# An antibody Fv against a *Fulvimarina manganoxydans* receiver domain

Target sequence: MSMSVVIVEDEALIALDLEGIVEDAGFTVAGIAIDMAEALSIVAAAKVDVAIVDLRLAKGCSGLETARHLRMHHGVATLFVSGSMSEDLVRQALSLAPVGFVEKPFTPTQIRQPLDAAHYLKRHIAL

Starting Fv: VH: EVQLVESGGGLVQPGGSLRLSCAASGFTFSDSRMHWVRQAPGKGLEWVASIRVSSGATYYADSVKGRFTISADTSKNTAYLQMNSLRAEDTAVYYCARQHLFHLDYWGQGTLVTVSS VL: DIQMTQSPSSLSASVGDRVTITCRASQRVSLDLALAWYQQKPGKAPKLLIYSVTTLQSGVPSRFSGSRSGTDFTLTISSLQPEDFATYYCQQYKFSSRLTFGQGTKVEIK

Predicted structure:
Amino acid sequence: MSMSVVIVEDEALIALDLEGIVEDAGFTVAGIAIDMAEALSIVAAAKVDVAIVDLRLAKGCSGLETARHLRMHHGVATLFVSGSMSEDLVRQALSLAPVGFVEKPFTPTQIRQPLDAAHYLKRHIAL
Amino acid sequence: EVQLVESGGGLVQPGGSLRLSCAASGFTFSDSRMHWVRQAPGKGLEWVASIRVSSGATYYADSVKGRFTISADTSKNTAYLQMNSLRAEDTAVYYCARQHLFHLDYWGQGTLVTVSS
Amino acid sequence: DIQMTQSPSSLSASVGDRVTITCRASQRVSLDLALAWYQQKPGKAPKLLIYSVTTLQSGVPSRFSGSRSGTDFTLTISSLQPEDFATYYCQQYKFSSRLTFGQGTKVEIK
């Protein structure tokens, strides 16, 4: 079974672009969420291996807190995507052992490569 | 000018098979996401299947999963719906449509499939 | 599974009337832009009217408009014309290019 990915992104066109990149990499998109509540609902309803998470979400929602909850309670690894990131934010995100960090604007390769690496590790190390 | 033309509808007995075609023109077919949507007589619209042409990724409504297969041929700019194990409840007009963003901006004229003994 | 419930199921109105059609999502719509409205005239394919909740498709008359209030989405026809006799559908985007349509609202002209 291919790797399953949830996308946590409140900008609609970026979310659609990420969906296409994930599909082009041969993976399944389990859903698109604009905040933590939706992300948690998706992972509760289906098996998810990786989350692509925007560190800065609208309406005061924290991408970092979303990723922390997904990791701690669901074992979901994170690929972070964001505009400019402060050193403090990056330091906090590293404690979650993320699959990678990608700055906006990004290329399809910048998203696909960390996902491919996560998929390889899933197939050859765990389970 | 974007155009979508469906064909292949007809009368078929339950358990039978049909293949629908959707000939596309006026846009880059290989970059598109194509959909089949059906409408039973006197009823509403029901989404059936979709394909992202570039990757071949496909998705199906639960009501048709395992019986229908969506595919695309980029050399012919054509999407297909292979319908197997047809049932009376599959009787409908079948539309193909092109996705833009989160909606279907262009639709074909539809092709009628009647499943009846 | 997300249900899109339209109301009313049908209505009769006179030329010149203001008509409103409501579509309610049973669950939160994930993206602000993931709601569209379609018009279907008898014997014809559906036609896109409004996308991204409020944006009018090119060539659609300005008497059509869309809005949102919470989980309720509304299509308004400000002054009904004879050619607006049709059935109207809302549509929500689900992940992975999956779609859900409302059951439709038939507008009949008296």
């Amino acid at each position: 079974m291919s790797m399953s990915v949830v996308i946590v992104e409140d900008e609609a066109l970026i979310a659609l672009d990420l969906e296409g990149i994930v599909e082009d990499a041969g993976f399944t998109v389990a859903g698109i969420a604009i905040d933590m509540a939706e992300a948690l609902s998706i992972v509760a309803a289906a098996k998810v291996d990786v989350a692509i998470v925007d560190l800065r979400l609208a309406k005061g929602c924290s991408g970092l807190e979303t990723a922390r909850h997904l990791r701690m309670h669901h074992g979901v690894a994170t690929l972070f995507v964001s505009g400019s990131m402060s050193e403090d934010l990056v330091r906090q995100a590293l404690s979650l052992a993320p699959v990678g960090f990608v700055e906006k604007p990004f290329t399809p390769t910048q998203i696909r490569q960390p996902l491919d690496a996560a998929h390889y590790l899933k197939r050859h190390i765990a389970l | 000018e974007v155009q979508l033309v469906e064909s292949g509808g007809g009368l078929v007995q339950p358990g039978g098979s049909l293949r629908l075609s959707c000939a596309a023109s006026g846009f880059t077919f290989s970059d598109s996401r194509m959909h089949w949507v059906r409408q039973a007589p006197g009823k509403g619209l029901e989404w059936v299947a979709s394909i992202r042409v570039s990757s071949g990724a496909t998705y199906y409504a639960d009501s048709v999963k395992g019986r229908f297969t969506i595919s695309a041929d980029t050399s012919k700019n054509t999407a297909y719906l292979q319908m197997n194990s047809l049932r009376a409840e599959d009787t409908a007009v079948y539309y193909c449509a092109r996705q833009h963003l989160f909606h279907l901006d262009y639709w074909g004229q539809g092709t009628l499939v009647t499943v009846s003994s | 599974d997300i249900q899109m419930t339209q109301s009313p199921s049908s209505l009769s109105a006179s030329v010149g009337d203001r008509v409103t059609i409501t579509c309610r999502a049973s669950q939160r719509v994930s993206l602000d832009l993931a709601l569209a409205w379609y018009q279907q005239k008898p014997g014809k394919a559906p036609k896109l009217l409004i996308y991204s909740v409020t944006t009018l498709q090119s060539g659609v008359p300005s008497r059509f408009s869309g809005s949102r209030s919470g989980t309720d989405f509304t299509l308004t026809i400000s002054s009904l014309q004879p050619e607006d006799f049709a059935t109207y559908y809302c549509q929500q985007y689900k992940f992975s290019s999956r779609l859900t349509f409302g059951q439709g609202t038939k507008v009949e002209i008296k």

The target was a response regulator receiver domain-containing protein from *Fulvimarina manganoxydans*. All structures and binding effects described here were computed, not measured. Residues are numbered sequentially along each chain, without an antibody numbering scheme.

In the starting model, VH and part of CDR-L3 lay against a target helix bearing nonpolar A12, L13 and L16 and acidic E19, E23 and D24. VL also reached the target loop from A30 to D35, and nearby E38. Each trial was compared with the parent sequence, the best design up to that point.

## The loops facing the target helix

Trial 1 changed A to P at position 57 and F to H at position 102, both in VH. In terms of predicted binding, this was a step backward. VH A57 had rested against target E23, and VH F102 against target A12 and L16, but the variant could not be placed reliably. Proline may have strained the loop, or histidine may have been too polar for that patch.

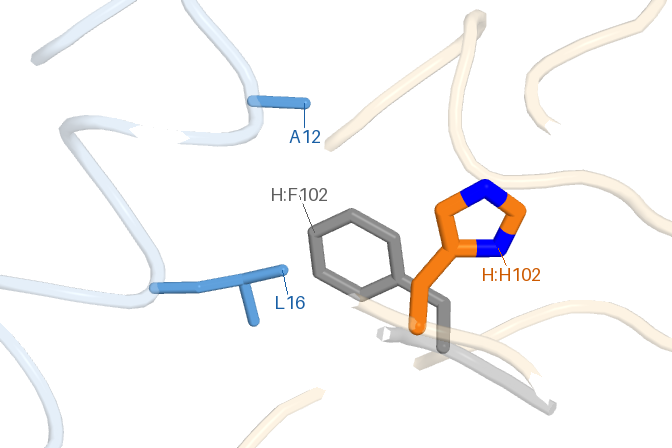
F to H at VH position 102 is shown near target A12 and L16, with the old side chain gray, the new one orange and target residues blue. Throughout, dashed lines are the polar contacts of just the one model drawn; the discussion ignores those that don't recur across predictions.

Trial 2 introduced S to Y at both VH position 54 and VL position 97, after which the modelled complex was less stable. VH S54 had hydrogen-bonded to target D24, while VL S97 had grazed target E19. No dependable binding geometry emerged, so crowding by the rings was only a possible cause.

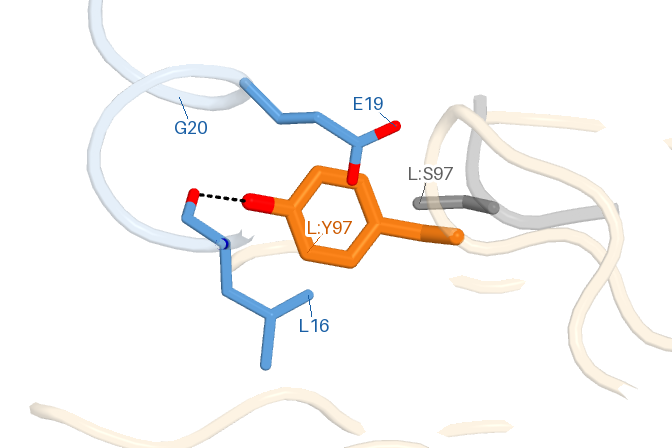
S to Y at VL position 97 is shown with target L16, E19 and G20.

The trial 3 variant, with S to I at position 54 and L to I at position 101 of VH, showed essentially unchanged predicted binding and was not kept. The hydrogen bond to target D24 disappeared, contact with target L13 became marginal, and VH R52 left target G20. These contacts appeared to be dispensable here.

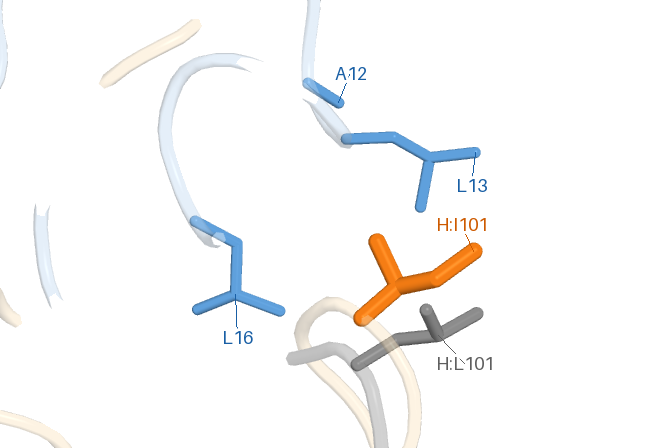
L to I at VH position 101 is shown with target A12, L13 and L16.

## CDR-L1 and the surface around target I34

Trial 4 combined A to S at VH position 57 with L to F at VL position 31. The pair seemed favorable to predicted binding and was carried forward. VH position 57 still lay against target E23. Whereas VL L31 had contacted only target I34, phenylalanine also reached D10, E11, A12, A15 and I32. The broad ring, bridging two target segments, was the likelier source of the gain.

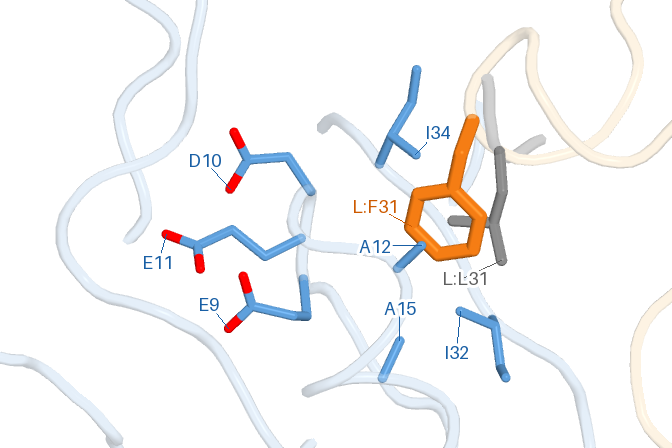
L to F at VL position 31 is shown with target D10, E11, A12, A15, I32 and I34.

Trial 5 changed R to H at VH position 52 and F to N at VL position 31. For computed binding, this was a large step backward, and the variant had no reliable placement. Histidine, shorter and mostly neutral, probably could not replace the salt bridges from VH R52 to target E23 and D24, nor asparagine the packing of the ring.

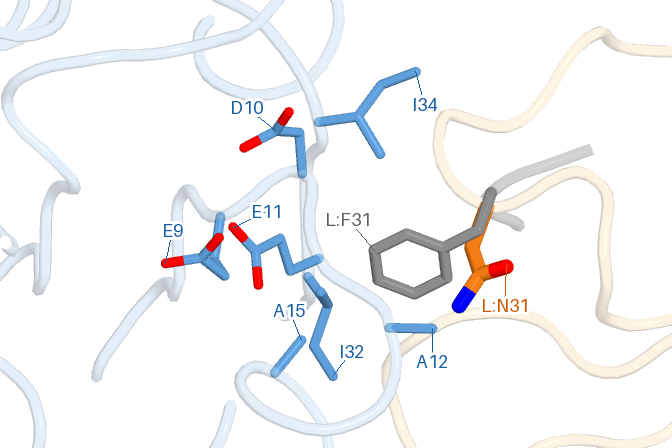
F to N at VL position 31 is shown with target D10, A12, I32 and I34, with the variant laid onto the earlier design's pose.

Following L to E at position 33 and F to Y at position 95 of VL in trial 6, the modelled complex was more stable, and both mutations were kept. VL E33 lay against target A12, whereas the parent's leucine no longer made a persistent contact. VL Y95 preserved packing on target A30 through I32, adding V29 and a hydrogen bond to the A30 backbone. That bond was absent from later models, and neither mutation was tested alone.

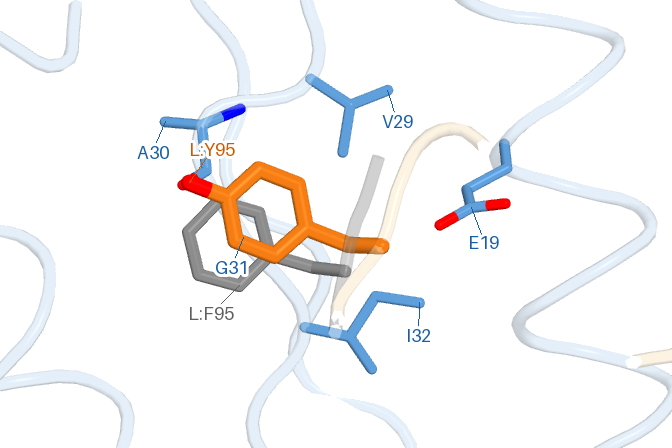
F to Y at VL position 95 is shown with target E19 and V29 through I32.

The trial 7 variant, L to F at VL position 35, showed better predicted binding and became the parent sequence. Neither side chain consistently touched the target, but VH L101 gained packing against target L13 and L16. The larger residue may have acted indirectly by positioning CDR-H3.

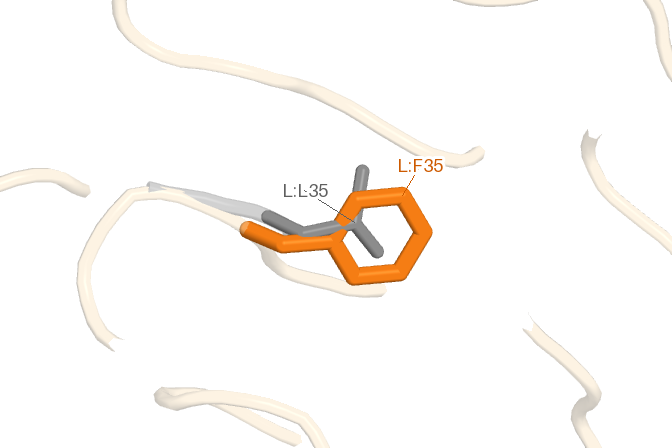
L to F at VL position 35 is shown, with no target residue close enough to draw.

## The acidic patches and their nonpolar neighbors

In trial 8, R to Y at VH position 33 with S to R at VL position 30 seemed unfavorable to computed binding. VH Y33 only brushed the helix where arginine had formed salt bridges with target E19 and E23. VL R30 replaced a hydrogen bond to target E38 with a salt bridge and bonded to the target I32 backbone, apparently without offsetting that loss.

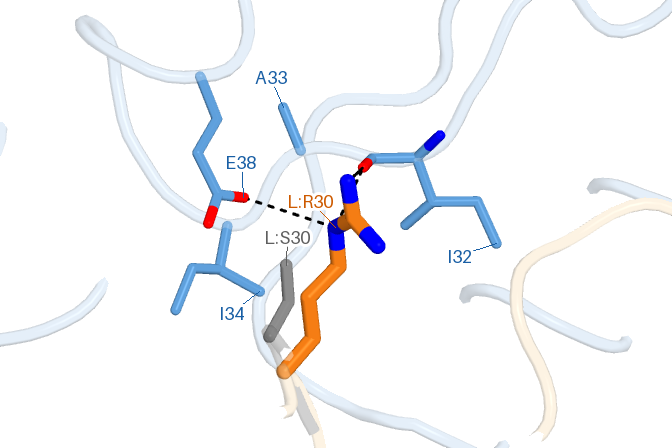
S to R at VL position 30 is shown with target I32, A33, I34 and E38.

Trial 9 changed R to L at position 33 and S to F at position 55 of VH. In predicted binding, it fell behind the parent sequence. VH F55 contacted target D24 and G26 instead of E23 and D24. The salt bridges from VH position 33 vanished, as did that between VH R52 and target D24. Together with trial 8, this suggested that the acidic helix favored positive charge.

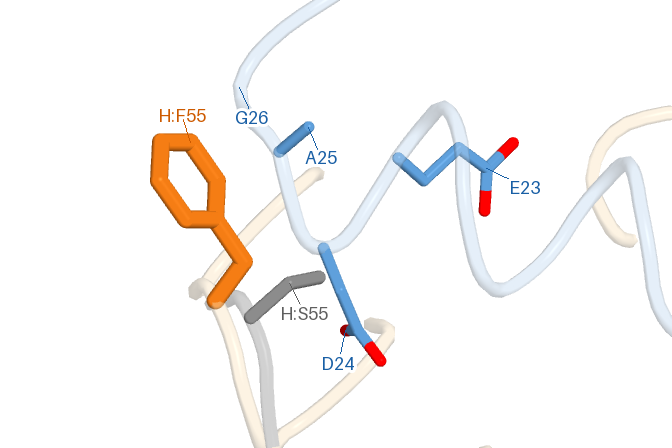
S to F at VH position 55 is shown with target E23 through G26.

Following G substitution at VL position 31 (F to G) in trial 10, the modelled complex was far less stable. All the ring's contacts disappeared, VL S30 lost target I34 and E38, and VH L101 lost target L16. This single mutation implied that the ring also steadied neighboring contacts.

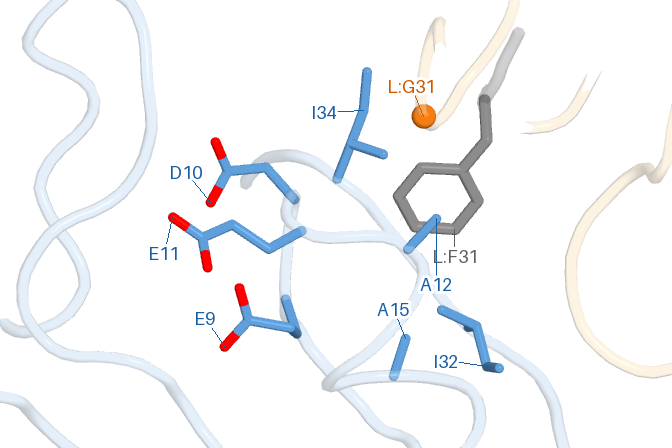
F to G at VL position 31 is shown with target D10, A12, A15, I32 and I34.

The trial 11 variant, with F to E at VH position 102 and S to R at VL position 30, showed much poorer predicted binding. VH E102 only grazed target L16, where phenylalanine had covered both A12 and L16. A carboxylate probably suited neither this nonpolar patch nor its acidic surroundings. VL R30 again paired with target E38, but VL R28 lost its own bridge to that residue.

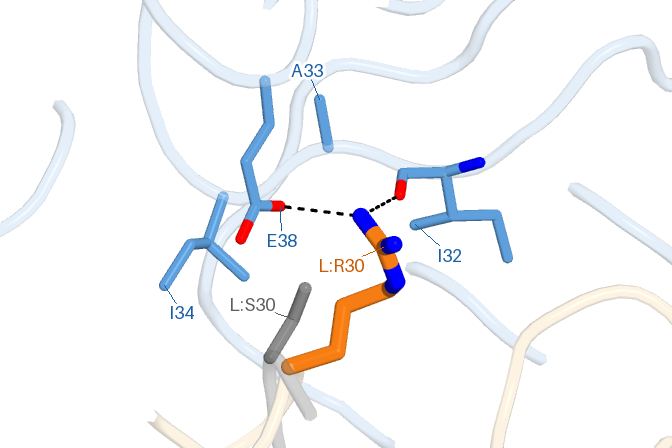
S to R at VL position 30 is shown beside target I32, A33, I34 and E38.

In trial 12, F to Y at position 31 with E to F at position 33 of VL appeared strongly unfavorable to modelled binding. VL Y31 retained only target I32 and I34, while VL F33 extended beyond target A12 to D10, I32 and I34. Contacts with target L16, D24 and E38 were lost elsewhere. The two rings may have competed for one surface, or the added hydroxyl may have fitted poorly.

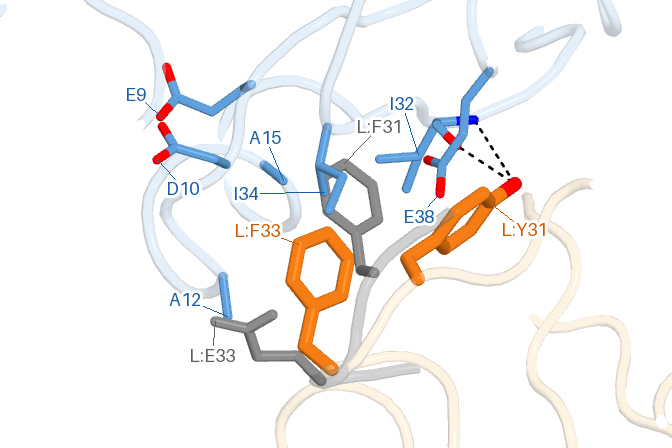
F to Y at VL position 31 and E to F at VL position 33 are shown with target D10, A12, I32 and I34, with the old binder laid onto the new pose.

## CDR-L3, CDR-L1 and the target loop

Trial 13 changed Y to R at VL position 95, which in terms of predicted binding was a setback. Arginine hydrogen-bonded to the target A30 backbone and still touched A30 and G31, but gave up V29 and I32. Aromatic coverage seemed more useful here than positive charge.

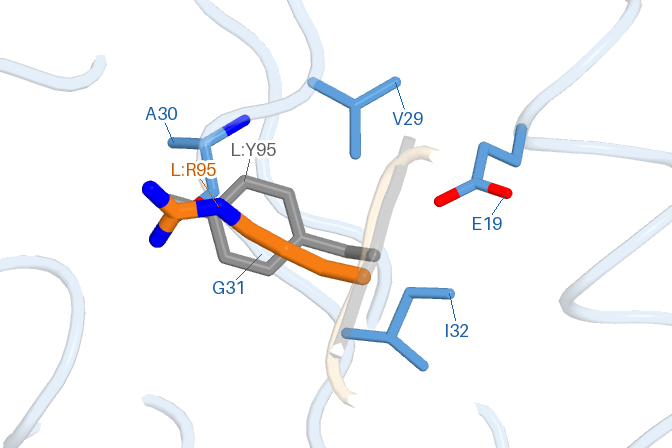
Y to R at VL position 95 is shown with target E19 and V29 through I32.

After F to V at VL position 31 in trial 14, the computed complex was much less stable. Valine reached only target A12, VH L101 lost target L13 and L16, and VH S55 lost target D24. Hydrophobic character without the ring's reach was apparently insufficient.

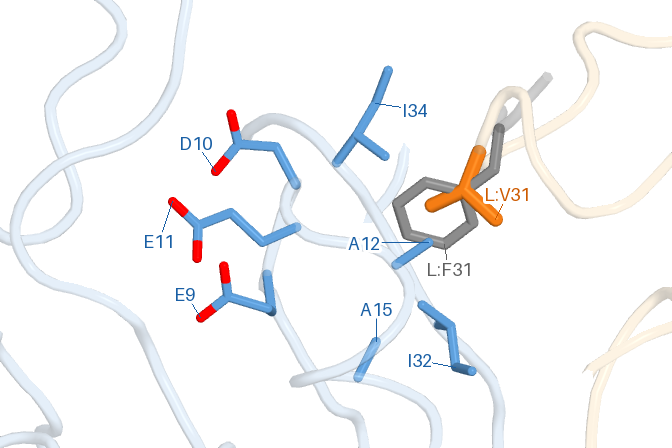
F to V at VL position 31 is shown with target D10, A12, A15, I32 and I34.

The trial 15 variant, with Y to L at VH position 59 and R to G at VL position 28, showed poorer predicted binding. VH Y59 had hydrogen-bonded to target E23, and VL R28 had lain on target I34 while pairing with D35 and E38. Neither replacement maintained contact, so either loss could have been responsible.

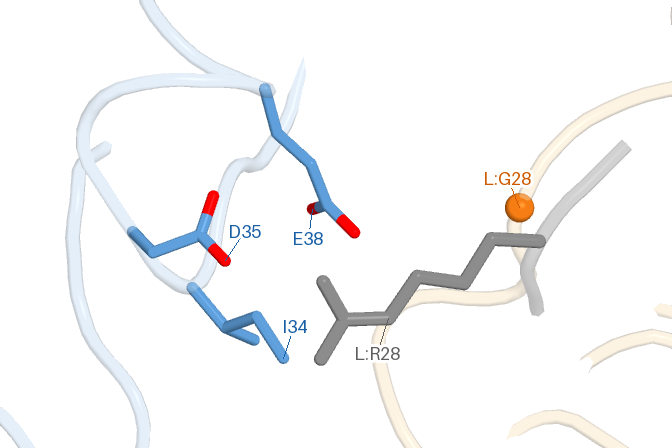
R to G at VL position 28 is shown with target I34, D35 and E38.

In trial 16, A to H at position 34 with Y to F at position 95 of VL seemed inconsequential for predicted binding, and the parent sequence was retained. VL position 34 made no lasting contact before or after. VL F95 covered the same residues as tyrosine, suggesting that the hydroxyl mattered little. Elsewhere, VH F102 gained target L13, while VH R33 lost its bridge to target E19 and VL F31 left target A15.

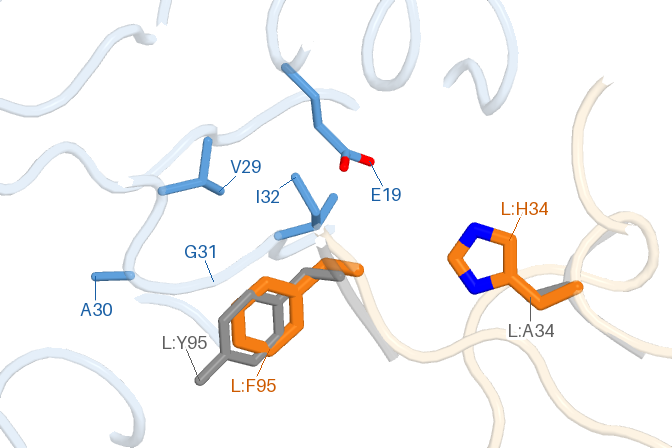
Y to F at VL position 95 and A to H at VL position 34 are shown with target E19 and V29 through I32.

Trial 17 changed K to R at position 94 and S to G at position 97 of VL. In terms of computed binding, this improved on the parent sequence, and both were kept. VL position 94 still lacked a persistent contact and position 97 still grazed target E19, but VL Y93 gained packing on target L16. The mutated residues' own contacts did not explain the gain, which may have reflected an adjustment of CDR-L3.

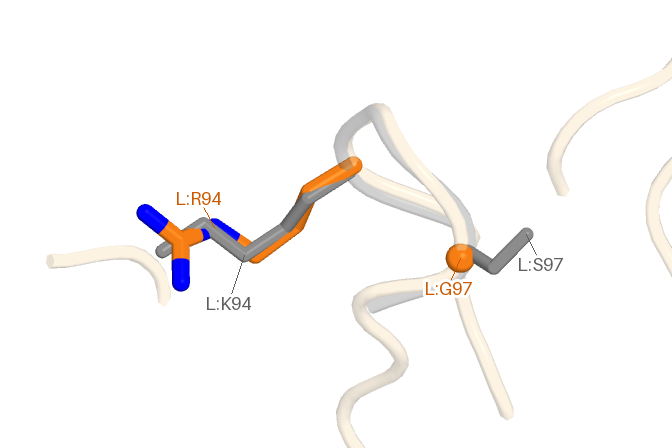
S to G at VL position 97 and K to R at VL position 94 are shown, with no target residue close enough to draw.

## The interface as a whole

The trial 17 variant was the best design overall, with a confidently modelled interface and far better predicted binding than the start. It had acquired VH S57 and VL F31, E33, F35, R94, Y95 and G97.

Final Fv: VH: EVQLVESGGGLVQPGGSLRLSCAASGFTFSDSRMHWVRQAPGKGLEWVASIRVSSGSTYYADSVKGRFTISADTSKNTAYLQMNSLRAEDTAVYYCARQHLFHLDYWGQGTLVTVSS VL: DIQMTQSPSSLSASVGDRVTITCRASQRVSFDEAFAWYQQKPGKAPKLLIYSVTTLQSGVPSRFSGSRSGTDFTLTISSLQPEDFATYYCQQYRYSGRLTFGQGTKVEIK

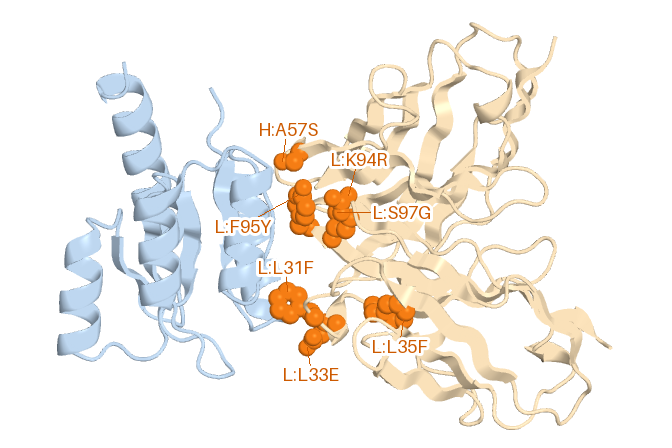
The final complex is shown with the target pale blue, the binder pale orange and side chains that differ from the start as orange spheres.

The predictions most clearly favored phenylalanine at VL position 31, spanning the target from A12 to I34. They also favored an aromatic ring at VL position 95 against target V29 through I32, and VL F35 as probable indirect support. Paired mutations pointed less firmly to nonpolar VH residues 101 and 102 over target A12, L13 and L16. They likewise supported VH R33, R52 and Y59 opposite target E19, E23 and D24, and VL R28 opposite target D35 and E38. The changes to avoid, according to the models, were shrinking VL F31, pairing VL Y31 with F33, placing polar residues at VH position 102, and removing the arginines that faced the target's acidic side chains.